Editing an antibody against a DUF771 protein

The surface this antibody covers on its target, a DUF771 domain-containing protein, is mostly helical, with acidic side chains set among aromatic ones and a few loop and strand residues completing the patch. The binder is an Fv, made of a heavy variable domain (VH) and a light one (VL). All structures and binding outcomes here come from computation, and none has been measured.

Target sequence: MAATVQVVIDETYLQKEVSRQVNERLADMGIGTWWDMKRLQYETSRSYDWLIEYVICDPRVQKFAKQKNNRWLFKAKEMKEFLNKYFEEL

Starting design: VH: EVQLVESGGGLVQPGKSLKLSCEASGFSISNRLMHWVRQAPGRGLESVAYIFGYRNIMKYADAVKGRFTVSRDNAKNLLFLQMNILKSEDTAMYYCARLPHLGNYWGQGTMVTVSS VL: DIQMTQSPSSLPASLGDRVTINCQASQDVDYLLNWYQQKPGKAPKLLIYYVDNLEDGVPSRFSGSGSGRDSSFTISSLESEDIGSYYCQQRLDMLRTFGPGTKLEIK

Backbone model:
Amino acid sequence: MAATVQVVIDETYLQKEVSRQVNERLADMGIGTWWDMKRLQYETSRSYDWLIEYVICDPRVQKFAKQKNNRWLFKAKEMKEFLNKYFEEL
Amino acid sequence: EVQLVESGGGLVQPGKSLKLSCEASGFSISNRLMHWVRQAPGRGLESVAYIFGYRNIMKYADAVKGRFTVSRDNAKNLLFLQMNILKSEDTAMYYCARLPHLGNYWGQGTMVTVSS
Amino acid sequence: DIQMTQSPSSLPASLGDRVTINCQASQDVDYLLNWYQQKPGKAPKLLIYYVDNLEDGVPSRFSGSGSGRDSSFTISSLESEDIGSYYCQQRLDMLRTFGPGTKLEIK
């Protein structure tokens, strides 16, 4: 009697992997991944003025921060990376 | 302790120039948000200009745009206001200030009088 | 620039009165608004930050409220040391702009 091998695809794994790759590609494209000042305050639990004084003035942050129409905008990925490093410097 | 000391005020004729200085001590002005604010005699407070960040982002009130220039010398911890083409309406006490909530500091001011 | 207005421009009041000063901005400044007191010949003193937070050492008779374009400042019971000029200031734009001021006088 010949042995038969069947391959069963795990639908849950496939859905998770597709979702991960879509999210990764969207992050690489930079679509919808800017933070405003309110988001930065939420993520850091710091006041508007504290962030101006200690974060936004940092030369590393100035490379990916812009102010337009009295509103601050930050590239989300770069800000997350900066904040992880900044936490270790505290 | 944080101190801000303005200097360079005086009596000047319309159309002339004047340069104000502000010496900071107790903190570094490098990359900080720093302000010039003025108050005409018997009048309210009016923001004049700011300078911010290592790129020296600058903005001016409409009344002084094109005539005034803010700058700083980070090594000497000095903030400057170059005032050109002075008008009688520029007569005011001029303050340098650091105005984040966590460190709201003002100098004592230097008086500028623009009169014939 | 963000334009700021205040009313009234002059406010004569009696000791013990409840007094209120109004401030309006030309655009929505959210909660990013301060109140200052200035005595003659002195630099302004911060009283209230972020609309309704008292600065350390400021008496509890001072309060603030509002948001967006409209804010108010209240002294619940006027005392003689409260004489001076009061200014609102927006903090949204780094070019800080102030209201024209309200002169508070004891009648």
């Amino acid at each position: 009697m010949a042995a038969t091998v069947q391959v069963v695809i795990d639908e849950t794994y496939l859905q998770k992997e597709v979702s991960r790759q879509v999210n990764e590609r969207l992050a690489d494209m930079g679509i919808g991944t800017w933070w405003d000042m309110k988001r930065l305050q939420y993520e850091t639990s710091r006041s508007y003025d504290w962030l101006i004084e200690y974060v936004i003035c940092d030369p590393r942050v100035q490379k990916f921060a812009k102010q337009k129409n009295n509103r601050w905008l930050f590239k989300a990925k770069e800000m997350k990376e900066f904040l992880n490093k900044y936490f270790e410097e505290l | 302790e944080v101190q801000l000391v303005e200097s360079g005020g005086g009596l000047v004729q319309p159309g002339k120039s004047l340069k104000l200085s502000c010496e900071a001590s107790g903190f570094s002005i490098s990359n900080r948000l720093m302000h010039w604010v003025r108050q005409a005699p018997g009048r309210g407070l009016e923001s004049v200009a700011y300078i911010f960040g290592y790129r020296n982002i600058m903005k001016y009130a409409d009344a002084v745009k094109g005539r005034f220039t803010v700058s700083r010398d980070n090594a000497k911890n000095l903030l400057f206001l170059q005032m050109n083409i002075l008008k009688s309406e520029d007569t005011a006490m001029y303050y340098c200030a650091r105005l984040p909530h966590l460190g709201n500091y003002w100098g004592q001011g230097t008086m500028v009088t623009v009169s014939s | 620039d963000i334009q700021m207005t205040q009313s009234p421009s002059s406010l004569p009041a009696s000791l013990g009165d409840r007094v209120t000063i109004n401030c309006q901005a030309s655009q929505d400044v959210d909660y990013l608004l301060n109140w200052y007191q200035q005595k003659p010949g002195k630099a302004p003193k911060l009283l209230i930050y972020y609309v309704d937070n008292l600065e350390d050492g400021v008496p509890s008779r001072f309060s603030g409220s509002g948001s967006g374009r409209d804010s108010s400042f209240t002294i619940s019971s006027l005392e003689s040391e409260d004489i001076g000029s009061y200014y609102c200031q927006q903090r949204l734009d780094m070019l800080r702009t102030f209201g024209p001021g309200t002169k508070l006088e004891i009648k």

Numbering runs sequentially along each chain and follows no antibody scheme. Each candidate is made from the template, the best design so far, and is compared with it.

Problem: VH R32 lies against target E53 and forms a salt bridge with it. After the edit VH R32Q, does predicted binding go down?

Solution: Yes, it goes down, and the starting design remains the template. The candidate has no reliable pose, but losing a positive charge beside an acidic residue is a plausible cause.

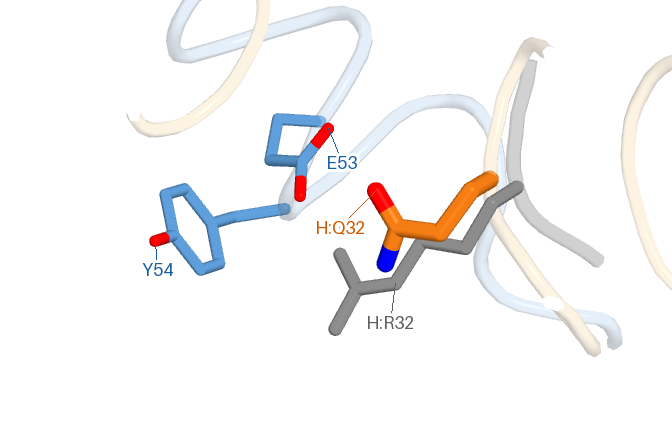
VH R32Q laid onto the template's pose, with the old side chain gray, the new one orange, and target E53 and Y54 blue. These views use one predicted model apiece and draw its polar contacts as dashes; the text counts only contacts that most of the models share.

Problem: VL R91 forms a salt bridge with target D49. What is the predicted effect of VL R91I on binding?

Solution: Positive, and the edit joins the template. Isoleucine only grazes target Y48 and D49. VL Y50 gains packing on target Y48 but loses a hydrogen bond to target D49, and VL L92 loses its backbone bond to target Y48. Since VL R96 also pairs with that aspartate, a second arginine may have been more crowding than help.

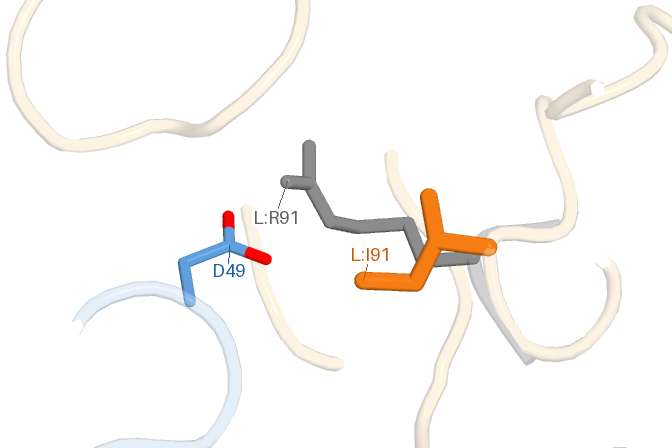
VL R91I beside target D49.

Problem: VH L102 rests on target W50, and VL R96 forms a salt bridge with target D49. True or false: with VH L102K/VL R96V, predicted binding falls below the template's.

Solution: True, by a wide margin, and both edits are dropped. The complex cannot be placed with confidence. Putting a charge on a hydrophobic contact and removing a salt bridge could each hurt, and this candidate cannot separate them.

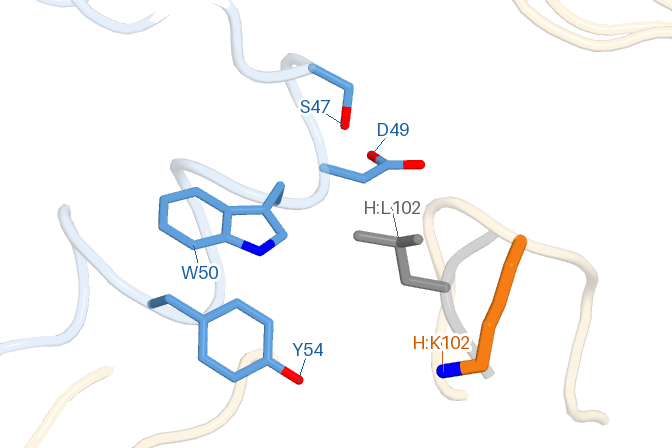
VH L102K with target S47, D49, W50 and Y54.

Problem: In the current template, VH R32 hydrogen-bonds to the backbone of target E53. Does VH R32S lower predicted binding?

Solution: Yes, it does, so arginine stays. No dependable pose emerges, though serine is probably too short to make the same bond.

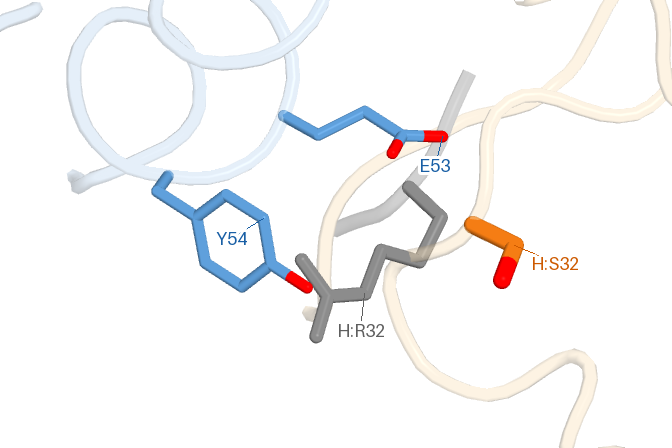
VH R32S near target E53 and Y54.

Problem: VH R32N puts a small amide in place of the arginine that bonds to the backbone of target E53. What is its effect on modelled binding?

Solution: Negative, and the template is unchanged. The new contacts are uncertain. Asparagine can donate hydrogen bonds, which suggests that reach or charge matters here beyond polarity alone.

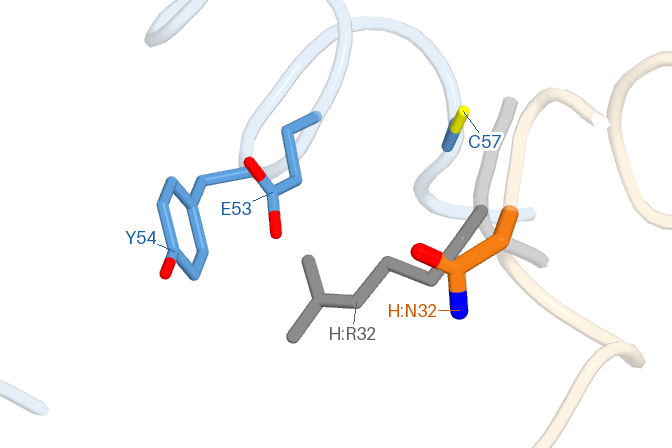
VH R32N with target E53, Y54 and C57.

Problem: VH N31 touches target C57, while VL M94 lies against target Q67 and W72. True or false: VH N31M/VL M94T is predicted to bind less well than the template.

Solution: True, far less well, and neither edit is kept. There is no trustworthy pose to inspect. Short, branched threonine may fail to cover the tryptophan as methionine does, but the VH edit could also be responsible.

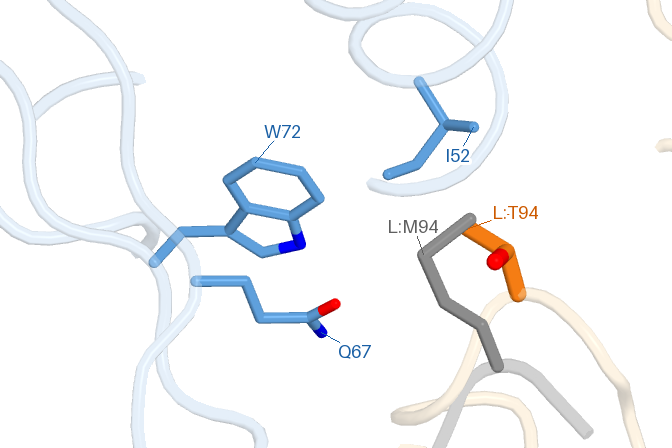
VL M94T with target I52, Q67 and W72.

Problem: VL D93 sits against target N70. After VL D93E, does computed binding go down?

Solution: Yes, it goes down, and aspartate stays. Glutamate still touches target N70. VH Y54 gains contact with target Q62 and VL L92 regains its backbone bond to target Y48, while VH R32 loses its bond to target E53. The longer side chain may shift the binder at that arginine's expense.

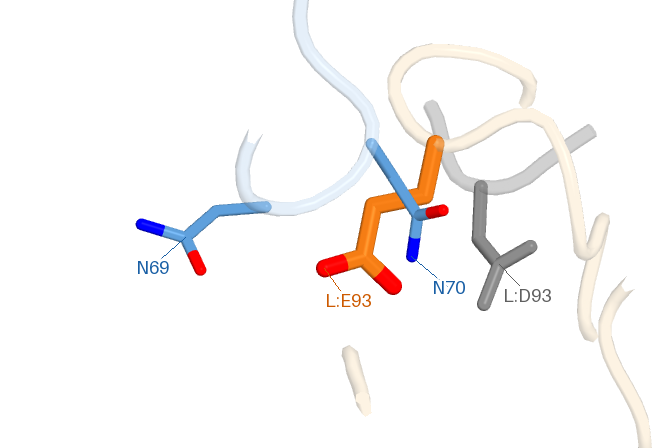
VL D93E beside target N69 and N70.

Problem: VH R32Q returns, now on a template that carries VL R91I and has VH R32 bonded to the backbone of target E53. What is the predicted effect on binding?

Solution: Negative, and strongly so. The candidate again lacks a settled pose and is discarded. Three neutral polar replacements have now fallen short, pointing to a need for arginine's charge, length or both.

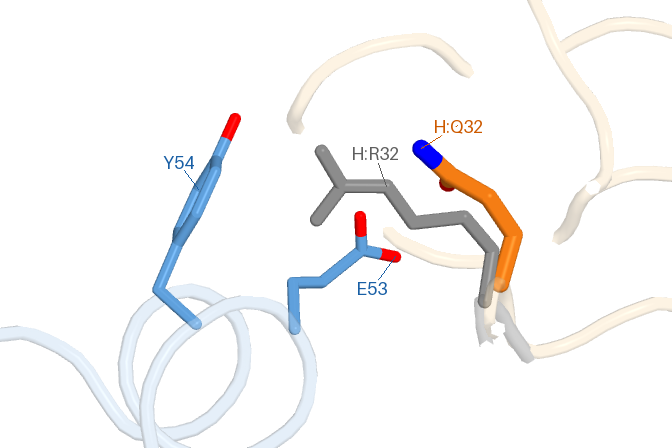
VH R32Q near target E53 and Y54.

Problem: VL L92 leans on target N70. True or false: with VL L92R, expected binding is weaker than the template's.

Solution: True, so leucine stays. The new residue makes a backbone hydrogen bond to target Y48, but brings its positive charge close to target R71. Repulsion probably outweighs the added bond.

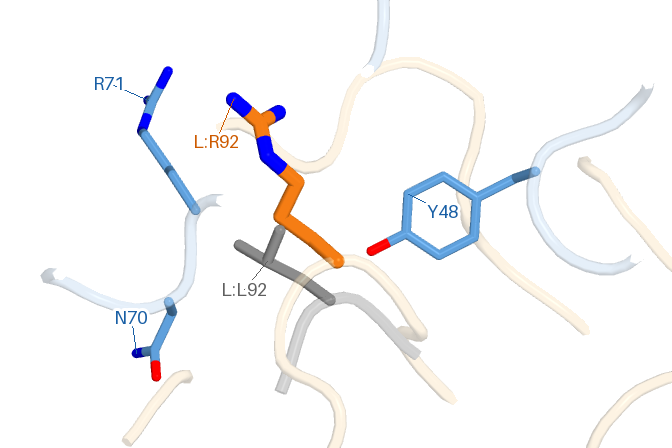
VL L92R with target Y48, N70 and R71.

Problem: VH F52 nestles against target I52, I56, C57 and W72. After VH F52S, does predicted binding go down?

Solution: No, it goes up, and this candidate becomes the template. Serine touches only target C57, but its neighbours rearrange: VH L33 meets target E53, VH Y54 meets target D58, and VH N56 bonds to the backbone of target C57. Meanwhile VH N31 leaves target C57, and VH R32 and R55 lose their bonds to the backbones of target E53 and Q62, respectively. Removing the bulky ring may let these loops settle into a better overall fit.

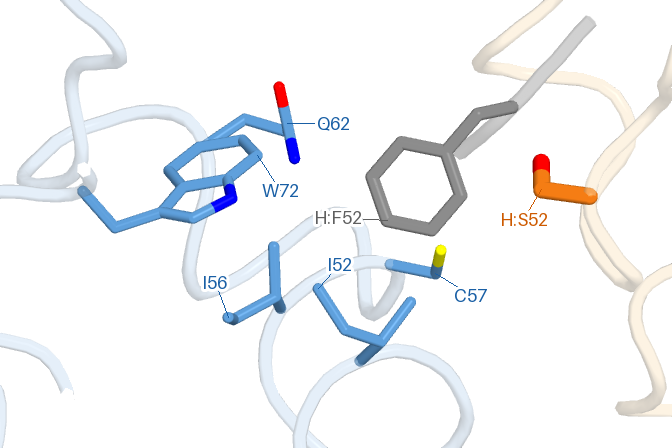
VH F52S with target I52, I56, C57, Q62 and W72.

Problem: VH H101 presses against target D49 and makes a backbone hydrogen bond to it. What does VH H101T do to modelled binding?

Solution: Negative, by a large amount, and histidine stays. The pose is unresolved. Threonine branches close to the main chain, so it might disturb the backbone bond as well as losing the ring's packing.

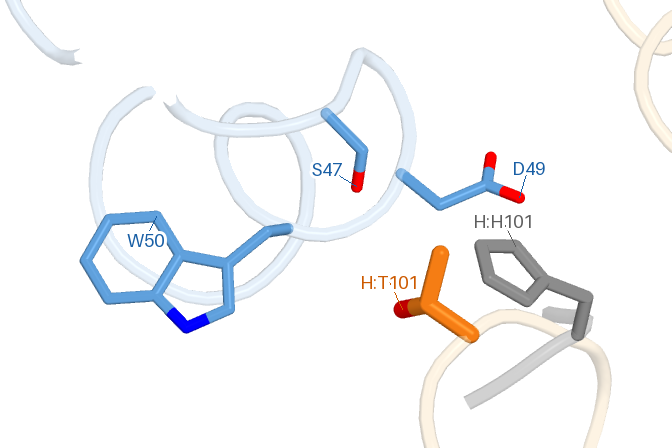
VH H101T with target S47, D49 and W50.

Problem: VH Y54 covers target D58 and P59. True or false: with VH Y54F, the antibody is predicted to bind less well than the template.

Solution: True, and tyrosine stays. Phenylalanine lies against target I56, C57 and Q62 instead, and target R71 loses both a backbone hydrogen bond with VL D28 and contact with VL L92. Without its hydroxyl, the ring may seek a more hydrophobic spot and tilt the binder.

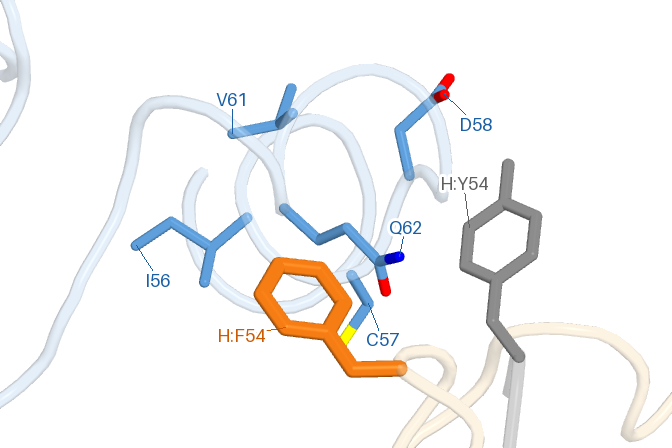
VH Y54F, with the template laid onto the candidate's pose, near target I56, C57, D58, V61 and Q62.

Problem: VL R96 pairs its charge with target D49. Does VL R96Y bring predicted binding down?

Solution: Yes, sharply, and the edit is dropped. No clear binding geometry emerges. With VL R91 already replaced, tyrosine removes the remaining salt bridge to that aspartate, a likely reason for the loss.

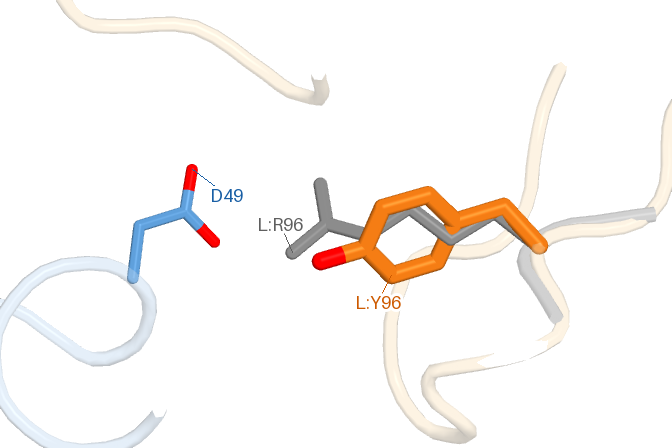
VL R96Y laid onto the template's pose beside target D49.

Problem: VL Q27 hydrogen-bonds to target N70. VL Y50 spans target S47, Y48 and D49, bonding to both the backbone and side chain of the aspartate. What is the predicted effect of VL Q27S/Y50K on binding?

Solution: Negative, and heavily so, leaving the template as it is. The candidate cannot be positioned reliably. Lysine might seem suited to an acidic neighbour, but it probably cannot replace tyrosine's broad contact, and shortening the glutamine may contribute too.

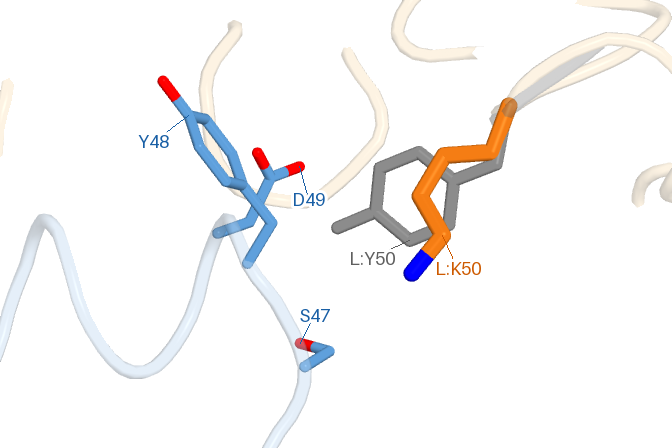
VL Y50K laid onto the template's pose with target S47, Y48 and D49.

Problem: VH L33 touches target E53 and makes a backbone hydrogen bond to it. True or false: VH L33W weakens computed binding relative to the template.

Solution: True, and greatly, so leucine stays. The resulting contacts are unknown, but tryptophan may be too large to allow the close approach that the backbone bond needs.

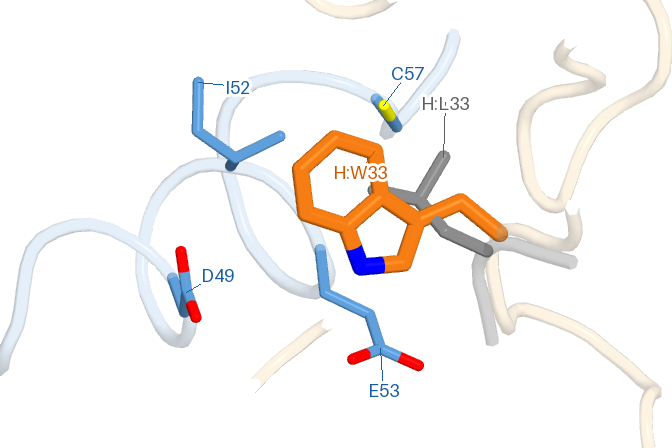
VH L33W with target D49, I52, E53 and C57.

Problem: VH R55 has no consistent contact with the target in the current template. After VH R55G, does predicted binding go down?

Solution: No, it goes up, and the edit is carried forward. Glycine makes no lasting contact either, and a backbone hydrogen bond between VL I91 and target Y48 is lost. The contacts do not explain the gain, though glycine may ease the turn of this loop.

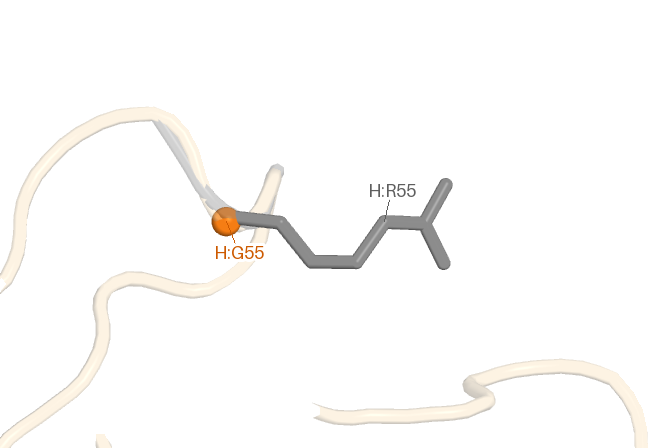
VH R55G, with no target residue close enough to draw.

Problem: VH I57 rests on target C57 and Q62, and VH P100 on target D49. What is the effect of VH I57L/P100S on expected binding?

Solution: Positive, and both edits enter the template. Each new residue keeps its predecessor's partners, so the contacts offer no clear explanation. A subtle change in shape or loop flexibility is possible, and neither edit can take the credit alone.

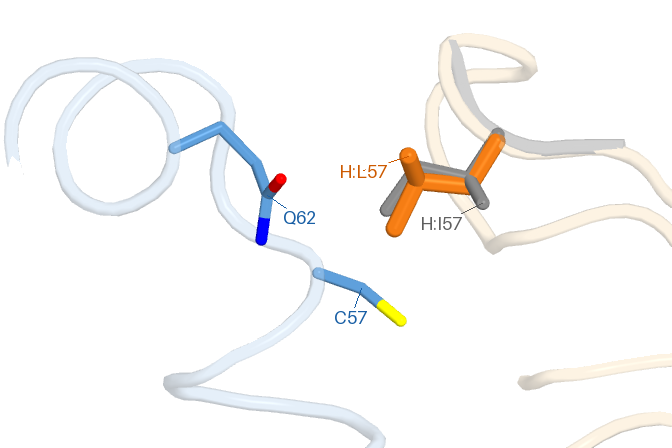
VH I57L beside target C57 and Q62.

Problem: VH N31 now lies against target Y54. True or false: with VH N31Y, predicted binding falls below the template's.

Solution: False, it stays about level, and the template keeps asparagine. The new ring touches the same target tyrosine, and its extra bulk appears to add little.

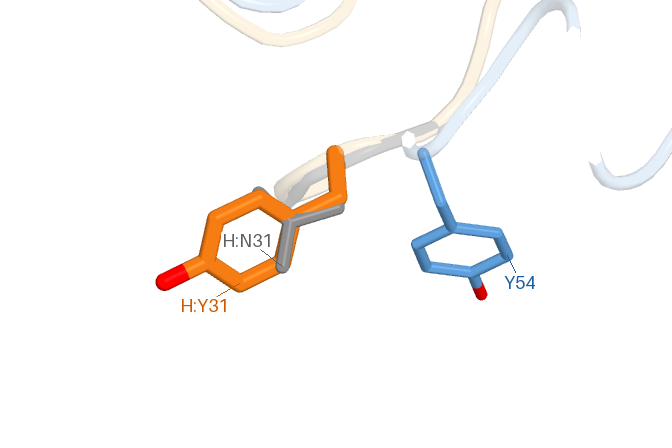
VH N31Y beside target Y54.

The best design overall carries VH F52S/R55G/I57L/P100S and VL R91I. It is predicted to bind far better than the starting design, and its interface is modelled with confidence.

Final design: VH: EVQLVESGGGLVQPGKSLKLSCEASGFSISNRLMHWVRQAPGRGLESVAYISGYGNLMKYADAVKGRFTVSRDNAKNLLFLQMNILKSEDTAMYYCARLSHLGNYWGQGTMVTVSS VL: DIQMTQSPSSLPASLGDRVTINCQASQDVDYLLNWYQQKPGKAPKLLIYYVDNLEDGVPSRFSGSGSGRDSSFTISSLESEDIGSYYCQQILDMLRTFGPGTKLEIK

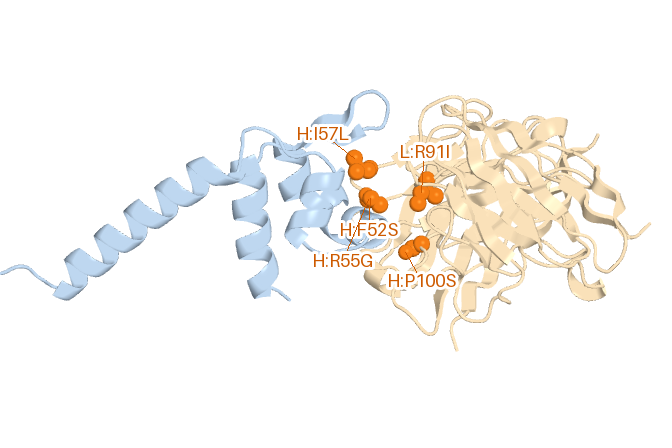
The whole final complex, with the target pale blue, the binder pale orange and the side chains that differ from the start as orange spheres.

The predictions favor a binder built around target D49 and E53. Each gets an arginine salt bridge, from VL R96 and VH R98 respectively. Target D49 also takes hydrogen bonds and packing from VL Y50 and VH H101, while target E53 meets VH R32 and L33. Hydrophobic side chains cover the nearby aromatics: VH L102 on target W50, VL L32 and I91 on target Y48, and VL M94 on target W72. Some of these roles rest mainly on the modelled structure, since the positions are untested or changed only in pairs.

Around target C57, the predictions favor a small serine at VH 52, a tyrosine with its hydroxyl at VH 54, and glycine in the adjoining loop position, VH 55. They also favor leucine at VH 57 together with serine at VH 100. They argue against neutral polar replacements for VH R32, threonine at VH 101, a bulky ring at VH 33 or VL 96, a longer acid at VL 93, and a positive charge at VL 92 beside target R71.